Interviewer: The target is a phosphatidylethanolamine-binding protein from Rhabditida, or possibly one domain of it: MTLAVRNLKNAPRFNLKGADPESTFSMVMIDPDNLSRKNPSVAEWLHWLVANIPASNVIEGINGGQHQMAYGSPAPGPRTDLHRYVILMWEHQGRRINVPKPSSRAKFNVRQFMEKHNLGDPIAGNFFLAQHE

The starting design is a 66-residue minibinder: MIRVRLPGRIDADGNLVPAPDPDDPSVPADDRPASRDADGNLVINIEAVSRDPAARRRLFDRLLRR

A model of the two together, with the target as the first chain:
Amino acid sequence: MTLAVRNLKNAPRFNLKGADPESTFSMVMIDPDNLSRKNPSVAEWLHWLVANIPASNVIEGINGGQHQMAYGSPAPGPRTDLHRYVILMWEHQGRRINVPKPSSRAKFNVRQFMEKHNLGDPIAGNFFLAQHE
Amino acid sequence: MIRVRLPGRIDADGNLVPAPDPDDPSVPADDRPASRDADGNLVINIEAVSRDPAARRRLFDRLLRR
Repeated sequence: MTLAVRNLKNAPRFNLKGADPESTFSMVMIDPDNLSRKNPSVAEWLHWLVANIPASNVIEGINGGQHQMAYGSPAPGPRTDLHRYVILMWEHQGRRINVPKPSSRAKFNVRQFMEKHNLGDPIAGNFFLAQHE
Repeated sequence: MIRVRLPGRIDADGNLVPAPDPDDPSVPADDRPASRDADGNLVINIEAVSRDPAARRRLFDRLLRR
């Protein structure tokens, strides 16, 4: 499915189906293909990190969570082909996690993030593709 | 200009389901991987994966595949 999205300056919203309405969530948006898929020297690039989101706020642009890395719009470089922009969501079933603000968007290491916060595997996610034209 | 492609969505079993035909009016909005809100912003449809650990691992592996 291809969408003409003229403005990715605003963070995407999410319509989350099947989530426990009593839980809390955390979410990241990452680009594992930065600088490119062939040469991912600064992957994973952290575009957005929101911690401790109430289930009721997941649909409405993650307003109730702590934005530990502000949304940074996709800006894929010229001649780097398609980049994946991967969204991952975790459920913490009512507990809160303490997520420090990262000092850099580069080399986020989502596996280390999951381990540090005892998150387990994500319960939801999707991705979109974008490239410089 | 940036063009956005959504090849599909992840279902409750952790599998990538291809996007339906965009021209098929019988396909419910919830079965599409994305839509636009009234302001034109991207809205991504996401379904929570079942509690099966294998399904959750499939989601993770499919999204971060080299």

How does it sit?

Designer: Every structure and outcome here is a prediction, unchecked by experiment. The binder's first strand pairs with the target's N-terminus and L129, while its fifth runs along target R13 to K17. Its helix lays L59, F60, L63 and L64 against a largely hydrophobic surface that includes target V86, L88 and P122.

Interviewer: How would you describe the impact of L6Y with A34P on binding?

Designer: Negligible, by the prediction. In the first strand, tyrosine gives up leucine's contacts with target L3 and F128 but keeps the backbone hydrogen bond to target M1, which may matter more. Position 34, in the fourth strand, only grazes the target either way. The start remains the running best.

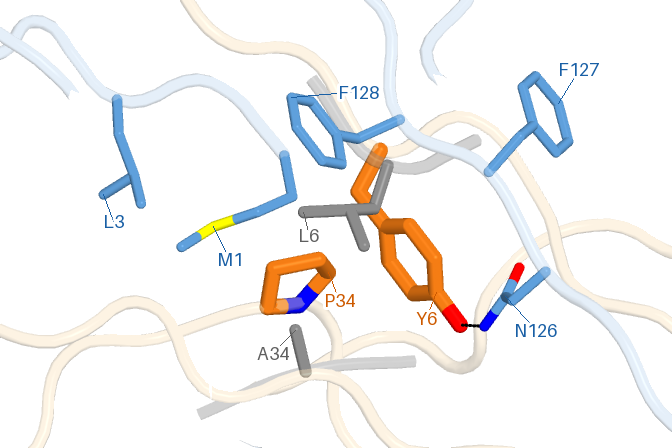
L6Y and A34P near target M1, L3 and F128, with old side chains gray, new ones orange and target residues blue. Dashes in these pictures mark polar contacts in a single prediction; the text counts only contacts that most of the models share.

Interviewer: Say what I10L with A34W does to the interaction with the target.

Designer: It is predicted to loosen it greatly. Second-strand position 10 loses a faint touch on target G125, and the tryptophan only brushes target M1. Such marginal contacts don't explain the drop.

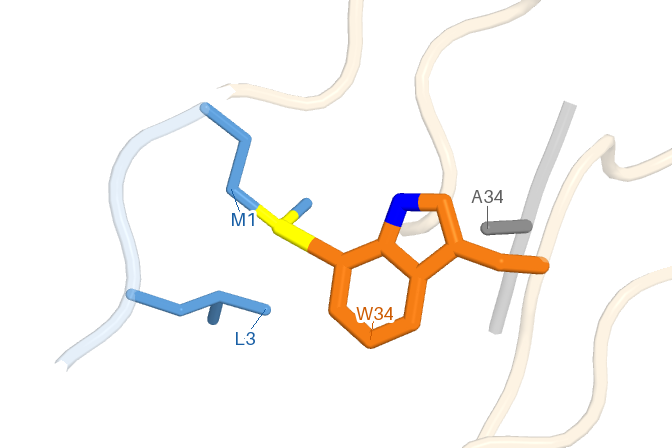
A34W beside target M1 and L3.

Interviewer: Does the I2E and L6P mutant lose affinity?

Designer: Yes, predicted affinity falls. The first-strand glutamate settles against target V5 and P76, but the proline loses leucine's contacts with target L3 and F128 and its backbone bond to target M1. Proline has no amide hydrogen to donate, so disrupted strand pairing is a plausible cause.

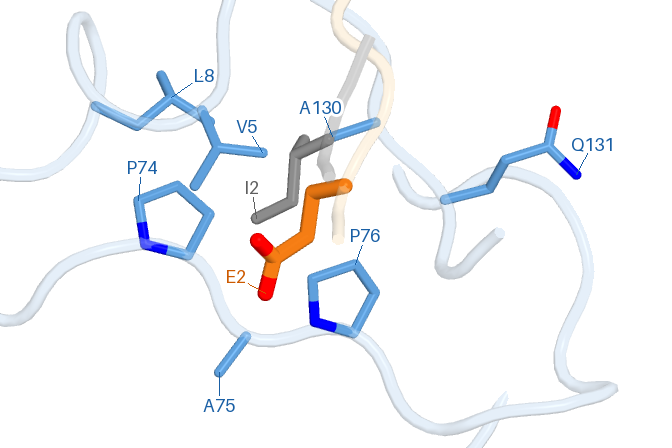
I2E with target V5, P74 and P76.

Interviewer: What impact do R5G and I44L have on binding?

Designer: Negative, the prediction suggests. Glycine keeps the backbone bond to target L129 but has no side chain to rest against it or target T2. In the fifth strand, leucine holds target P12 and F14 but loses N126 and F128. Either loss could be responsible.

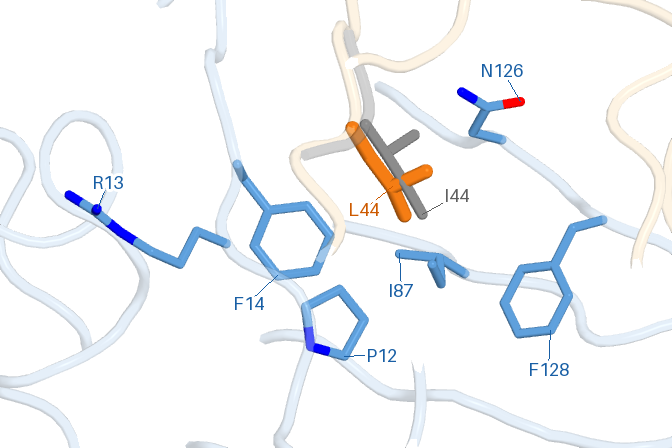
I44L among target P12, F14, N126 and F128.

Interviewer: Say what R3D with D52S does to the interaction.

Designer: Nothing notable; it is predicted to hold. First-strand position 3 trades its salt bridge with target E133 for contact with target T2, so that bridge seems dispensable. Loop position 52 stays clear of the target.

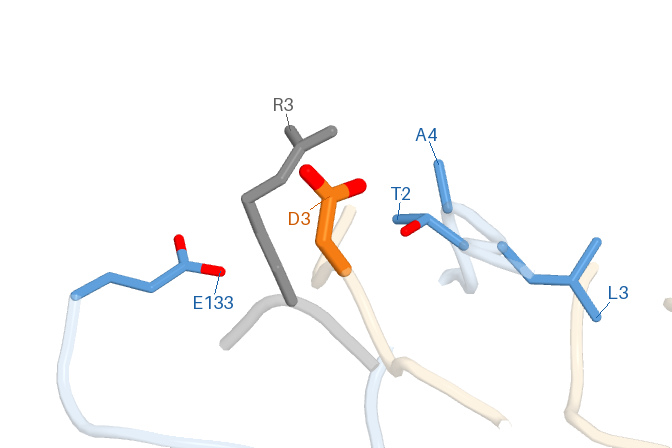
R3D near target T2 and E133.

Interviewer: Does the R36A and R65E mutant lose affinity?

Designer: No, computed affinity is about the same. Alanine drops a hydrogen bond from the fourth strand to the backbone of target A4. Helix position 65 binds target R37 and R84 through its own backbone, which may be why reversing its charge is tolerated.

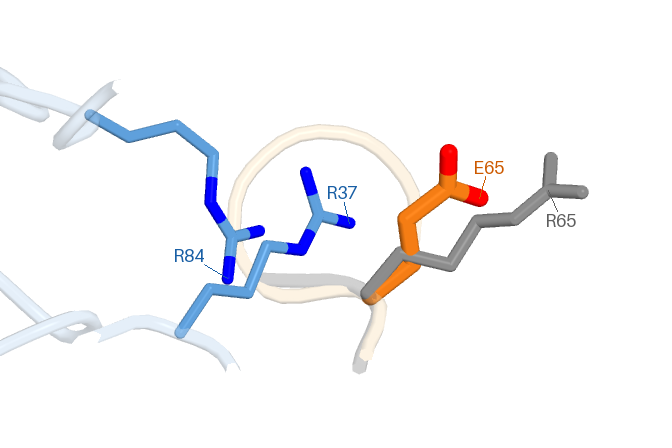
R65E beside target R37 and R84.

Interviewer: How would you describe the impact of R5M with R56H?

Designer: Most likely negligible, as modelled. Methionine keeps its hold on target L129 and exchanges target T2 for L82. On the helix, histidine leans on target I123 as arginine does. Neither site appears to need a full positive charge.

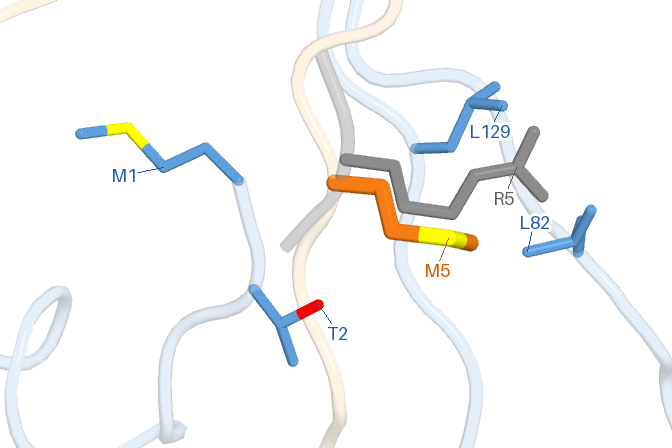
R5M with target T2, L82 and L129.

Interviewer: What do I10V and A48K do to the interaction?

Designer: It holds steady in the prediction. Valine skims target G125, like isoleucine. The loop lysine keeps the backbone bond to target K17, reaches target I123 and forms a salt bridge with target E91. Added contacts need not bring a gain, and the start is still the running best.

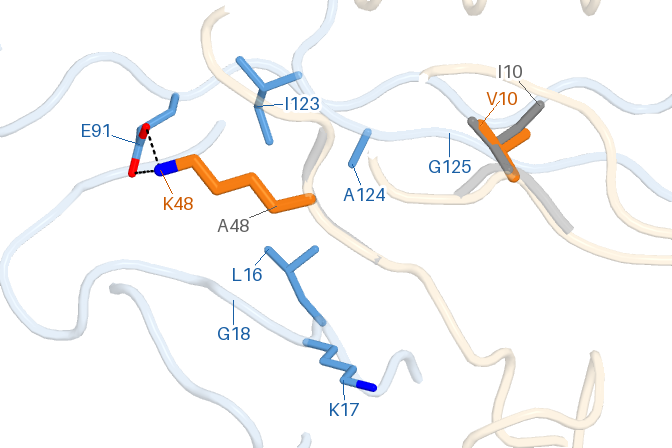
A48K and I10V near target K17, E91, I123 and G125.

Interviewer: Does the P7A and R66M mutant lose affinity?

Designer: Yes, it is expected to. Loop residue P7 nestles against target F127 and L129, whereas alanine hardly reaches F127. At the binder's tail, methionine gives up a salt bridge with target D33 and a hydrogen bond to target P32, and lies against target R84 and F127. Either swap could carry the cost.

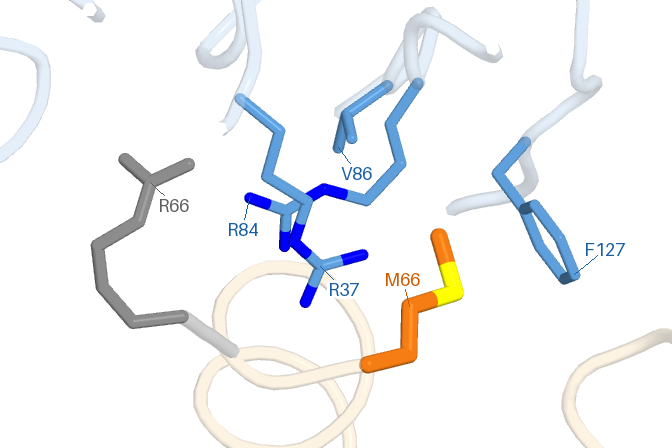
R66M near target R37, R84 and F127, with the old binder laid onto the new pose.

Interviewer: How would you describe the impact of R5Q with L63I?

Designer: Positive, according to the prediction. Glutamine keeps the backbone bond to target L129 and shifts from target T2 to L82. On the helix, isoleucine retains target V86, L88, G125 and N126 but loses F127. Its branched shape may fit better, though the contacts don't show why the pair helps. Both swaps enter the running best.

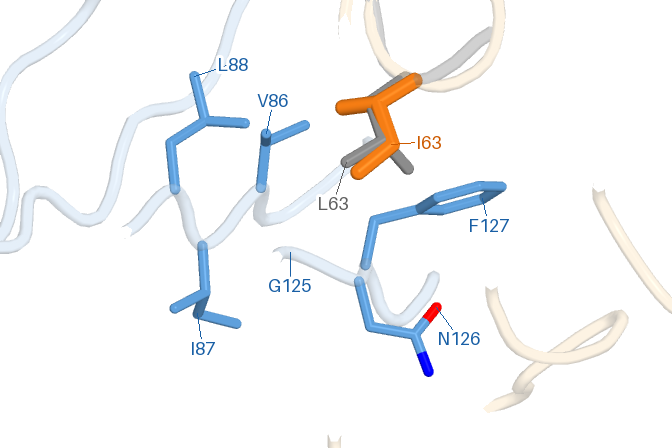
L63I among target V86, L88, G125, N126 and F127.

Interviewer: Say what V49I with F60I does to that interaction.

Designer: It loosens in the prediction. Loop position 49 keeps its backbone bond and side-chain contact with target I123. At helix position 60, isoleucine still meets target R111, M114 and P122 but no longer L88 or V110. I infer that this hollow suits phenylalanine's longer reach.

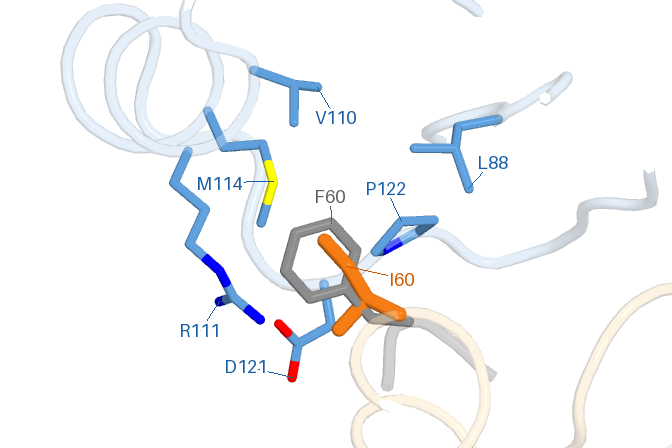
F60I facing target L88, V110, R111, M114 and P122.

Interviewer: Does the R51Y and L64E mutant lose affinity?

Designer: Yes, the predicted loss is large. The loop tyrosine forfeits a salt bridge with target D20. On the helix, glutamate gains one with target R111 and a backbone bond to target R84, but abandons target P32 and V86. A charge beside that greasy patch may be costly, though both swaps are suspects.

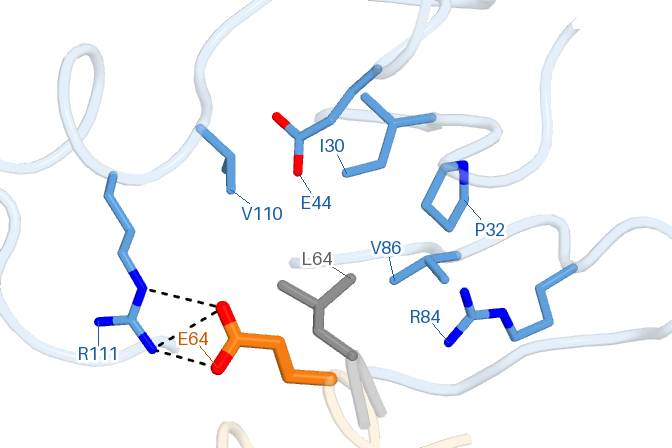
L64E near target P32, R84, V86 and R111.

Interviewer: What impact do I44M and R66Y have on binding?

Designer: A positive one, as computed. Flexible methionine preserves the strand pairing and contact with target F14 and F128, leaving P12 to reach I87, N126 and F127. Tyrosine keeps the backbone bond to target R37, removes a positive charge near target R84 and rests against target F127. Fuller packing and less repulsion could both help. The pair joins the running best, even though binder L64 slips away from target P32 and V86.

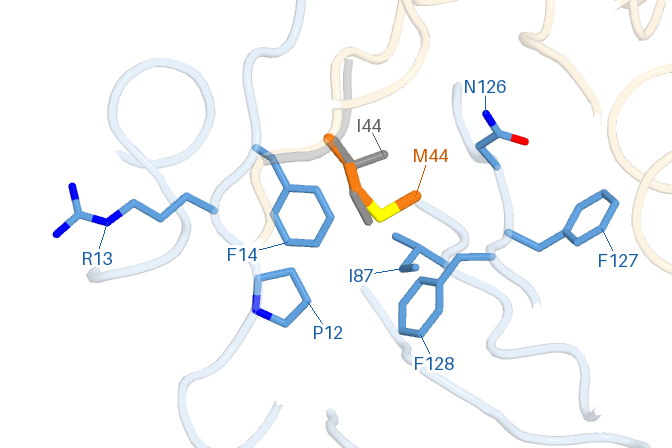
I44M among target F14, I87, N126, F127 and F128.

Interviewer: Say what N45K with R56L does to the interaction.

Designer: It loosens sharply in the model. Fifth-strand N45 hydrogen-bonds to target N15, and lysine loses that bond. Leucine stays against target I123 but cannot keep the salt bridge that R56 now makes with target E91. This mutant alone can't separate the two losses.

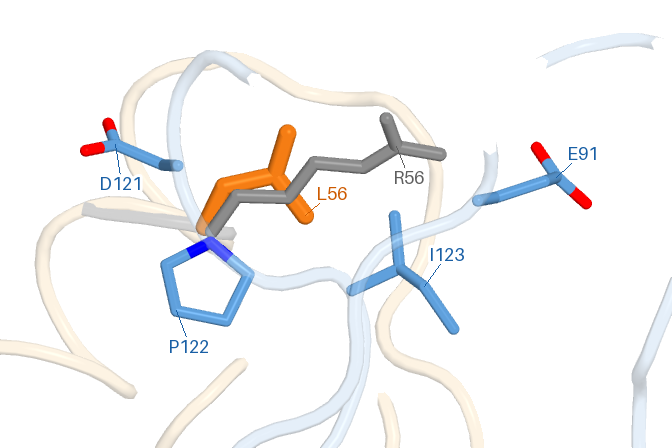
R56L beside target E91 and I123.

Interviewer: Does the E47K and R56L mutant lose affinity?

Designer: No, predicted affinity is essentially preserved. Fifth-strand position 47 stays at the fringe of the interface. Leucine again loses the bridge to target E91, here spreading over target D121, P122 and I123. Since R56L can be tolerated, N45K is the likelier cause of the previous drop. The running best is unchanged.

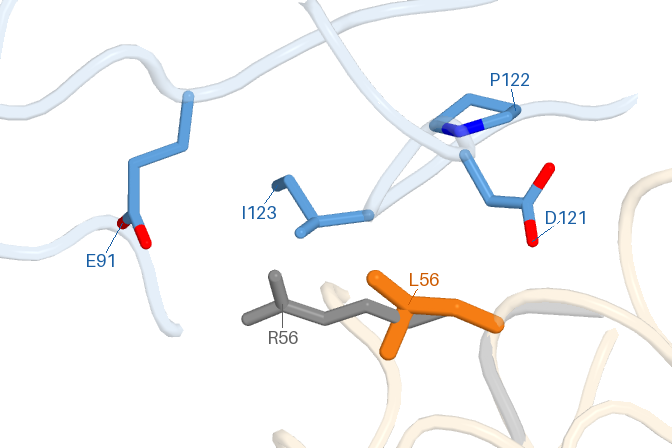
R56L with target E91, D121, P122 and I123.

Interviewer: How would you describe the impact of P20F with A34Y?

Designer: Strongly negative, the prediction says. The loop phenylalanine just brushes target M1, and tyrosine gains firmer contact with target M1 and L3. Elsewhere, binder I2 loses its backbone bond to target V5. Both mutants with an aromatic at 34 fare much worse, hinting at crowding, but each carries another swap.

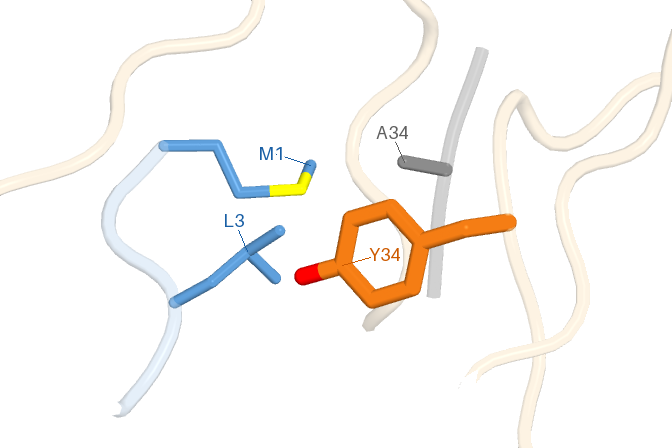
A34Y beside target M1 and L3.

Interviewer: Which design comes out best overall?

Designer: The one carrying R5Q, I44M, L63I and R66Y, with a confidently modelled interface and better predicted binding than the start: MIRVQLPGRIDADGNLVPAPDPDDPSVPADDRPASRDADGNLVMNIEAVSRDPAARRRLFDRILRY

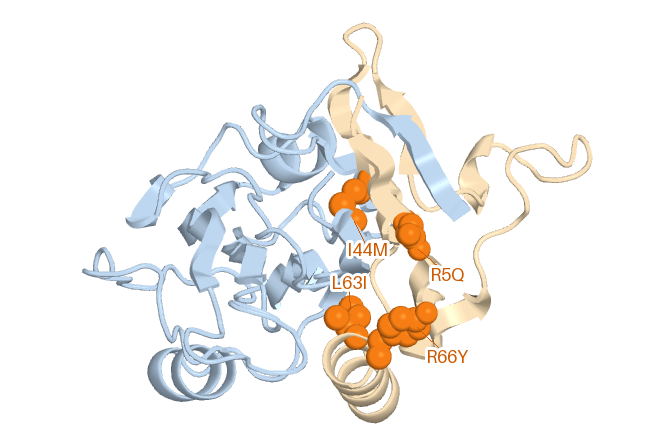
The whole final complex, target pale blue and binder pale orange, with side chains that differ from the start as orange spheres.

Interviewer: What does this target want from a binder?

Designer: The predictions favor backbone pairing along the binder's first and fifth strands, supported by hydrophobic side chains. That means methionine at 44 reaching target F127 and F128, isoleucine at 46 against target F14 and L16, phenylalanine at 60 spanning target L88 and V110, and isoleucine at 63 by target V86. They also favor keeping binder P7, the hydrogen-bonding N45 and a nonpolar residue at 64, with tyrosine at 66 and glutamine at 5. Charge seems negotiable at binder positions 3, 48, 56 and 65.

They argue against proline at 6, glycine at 5, large aromatics at 34, lysine at 45, a smaller side chain at 60 and glutamate at 64. Since every swap comes paired with another, each of these preferences is an inference.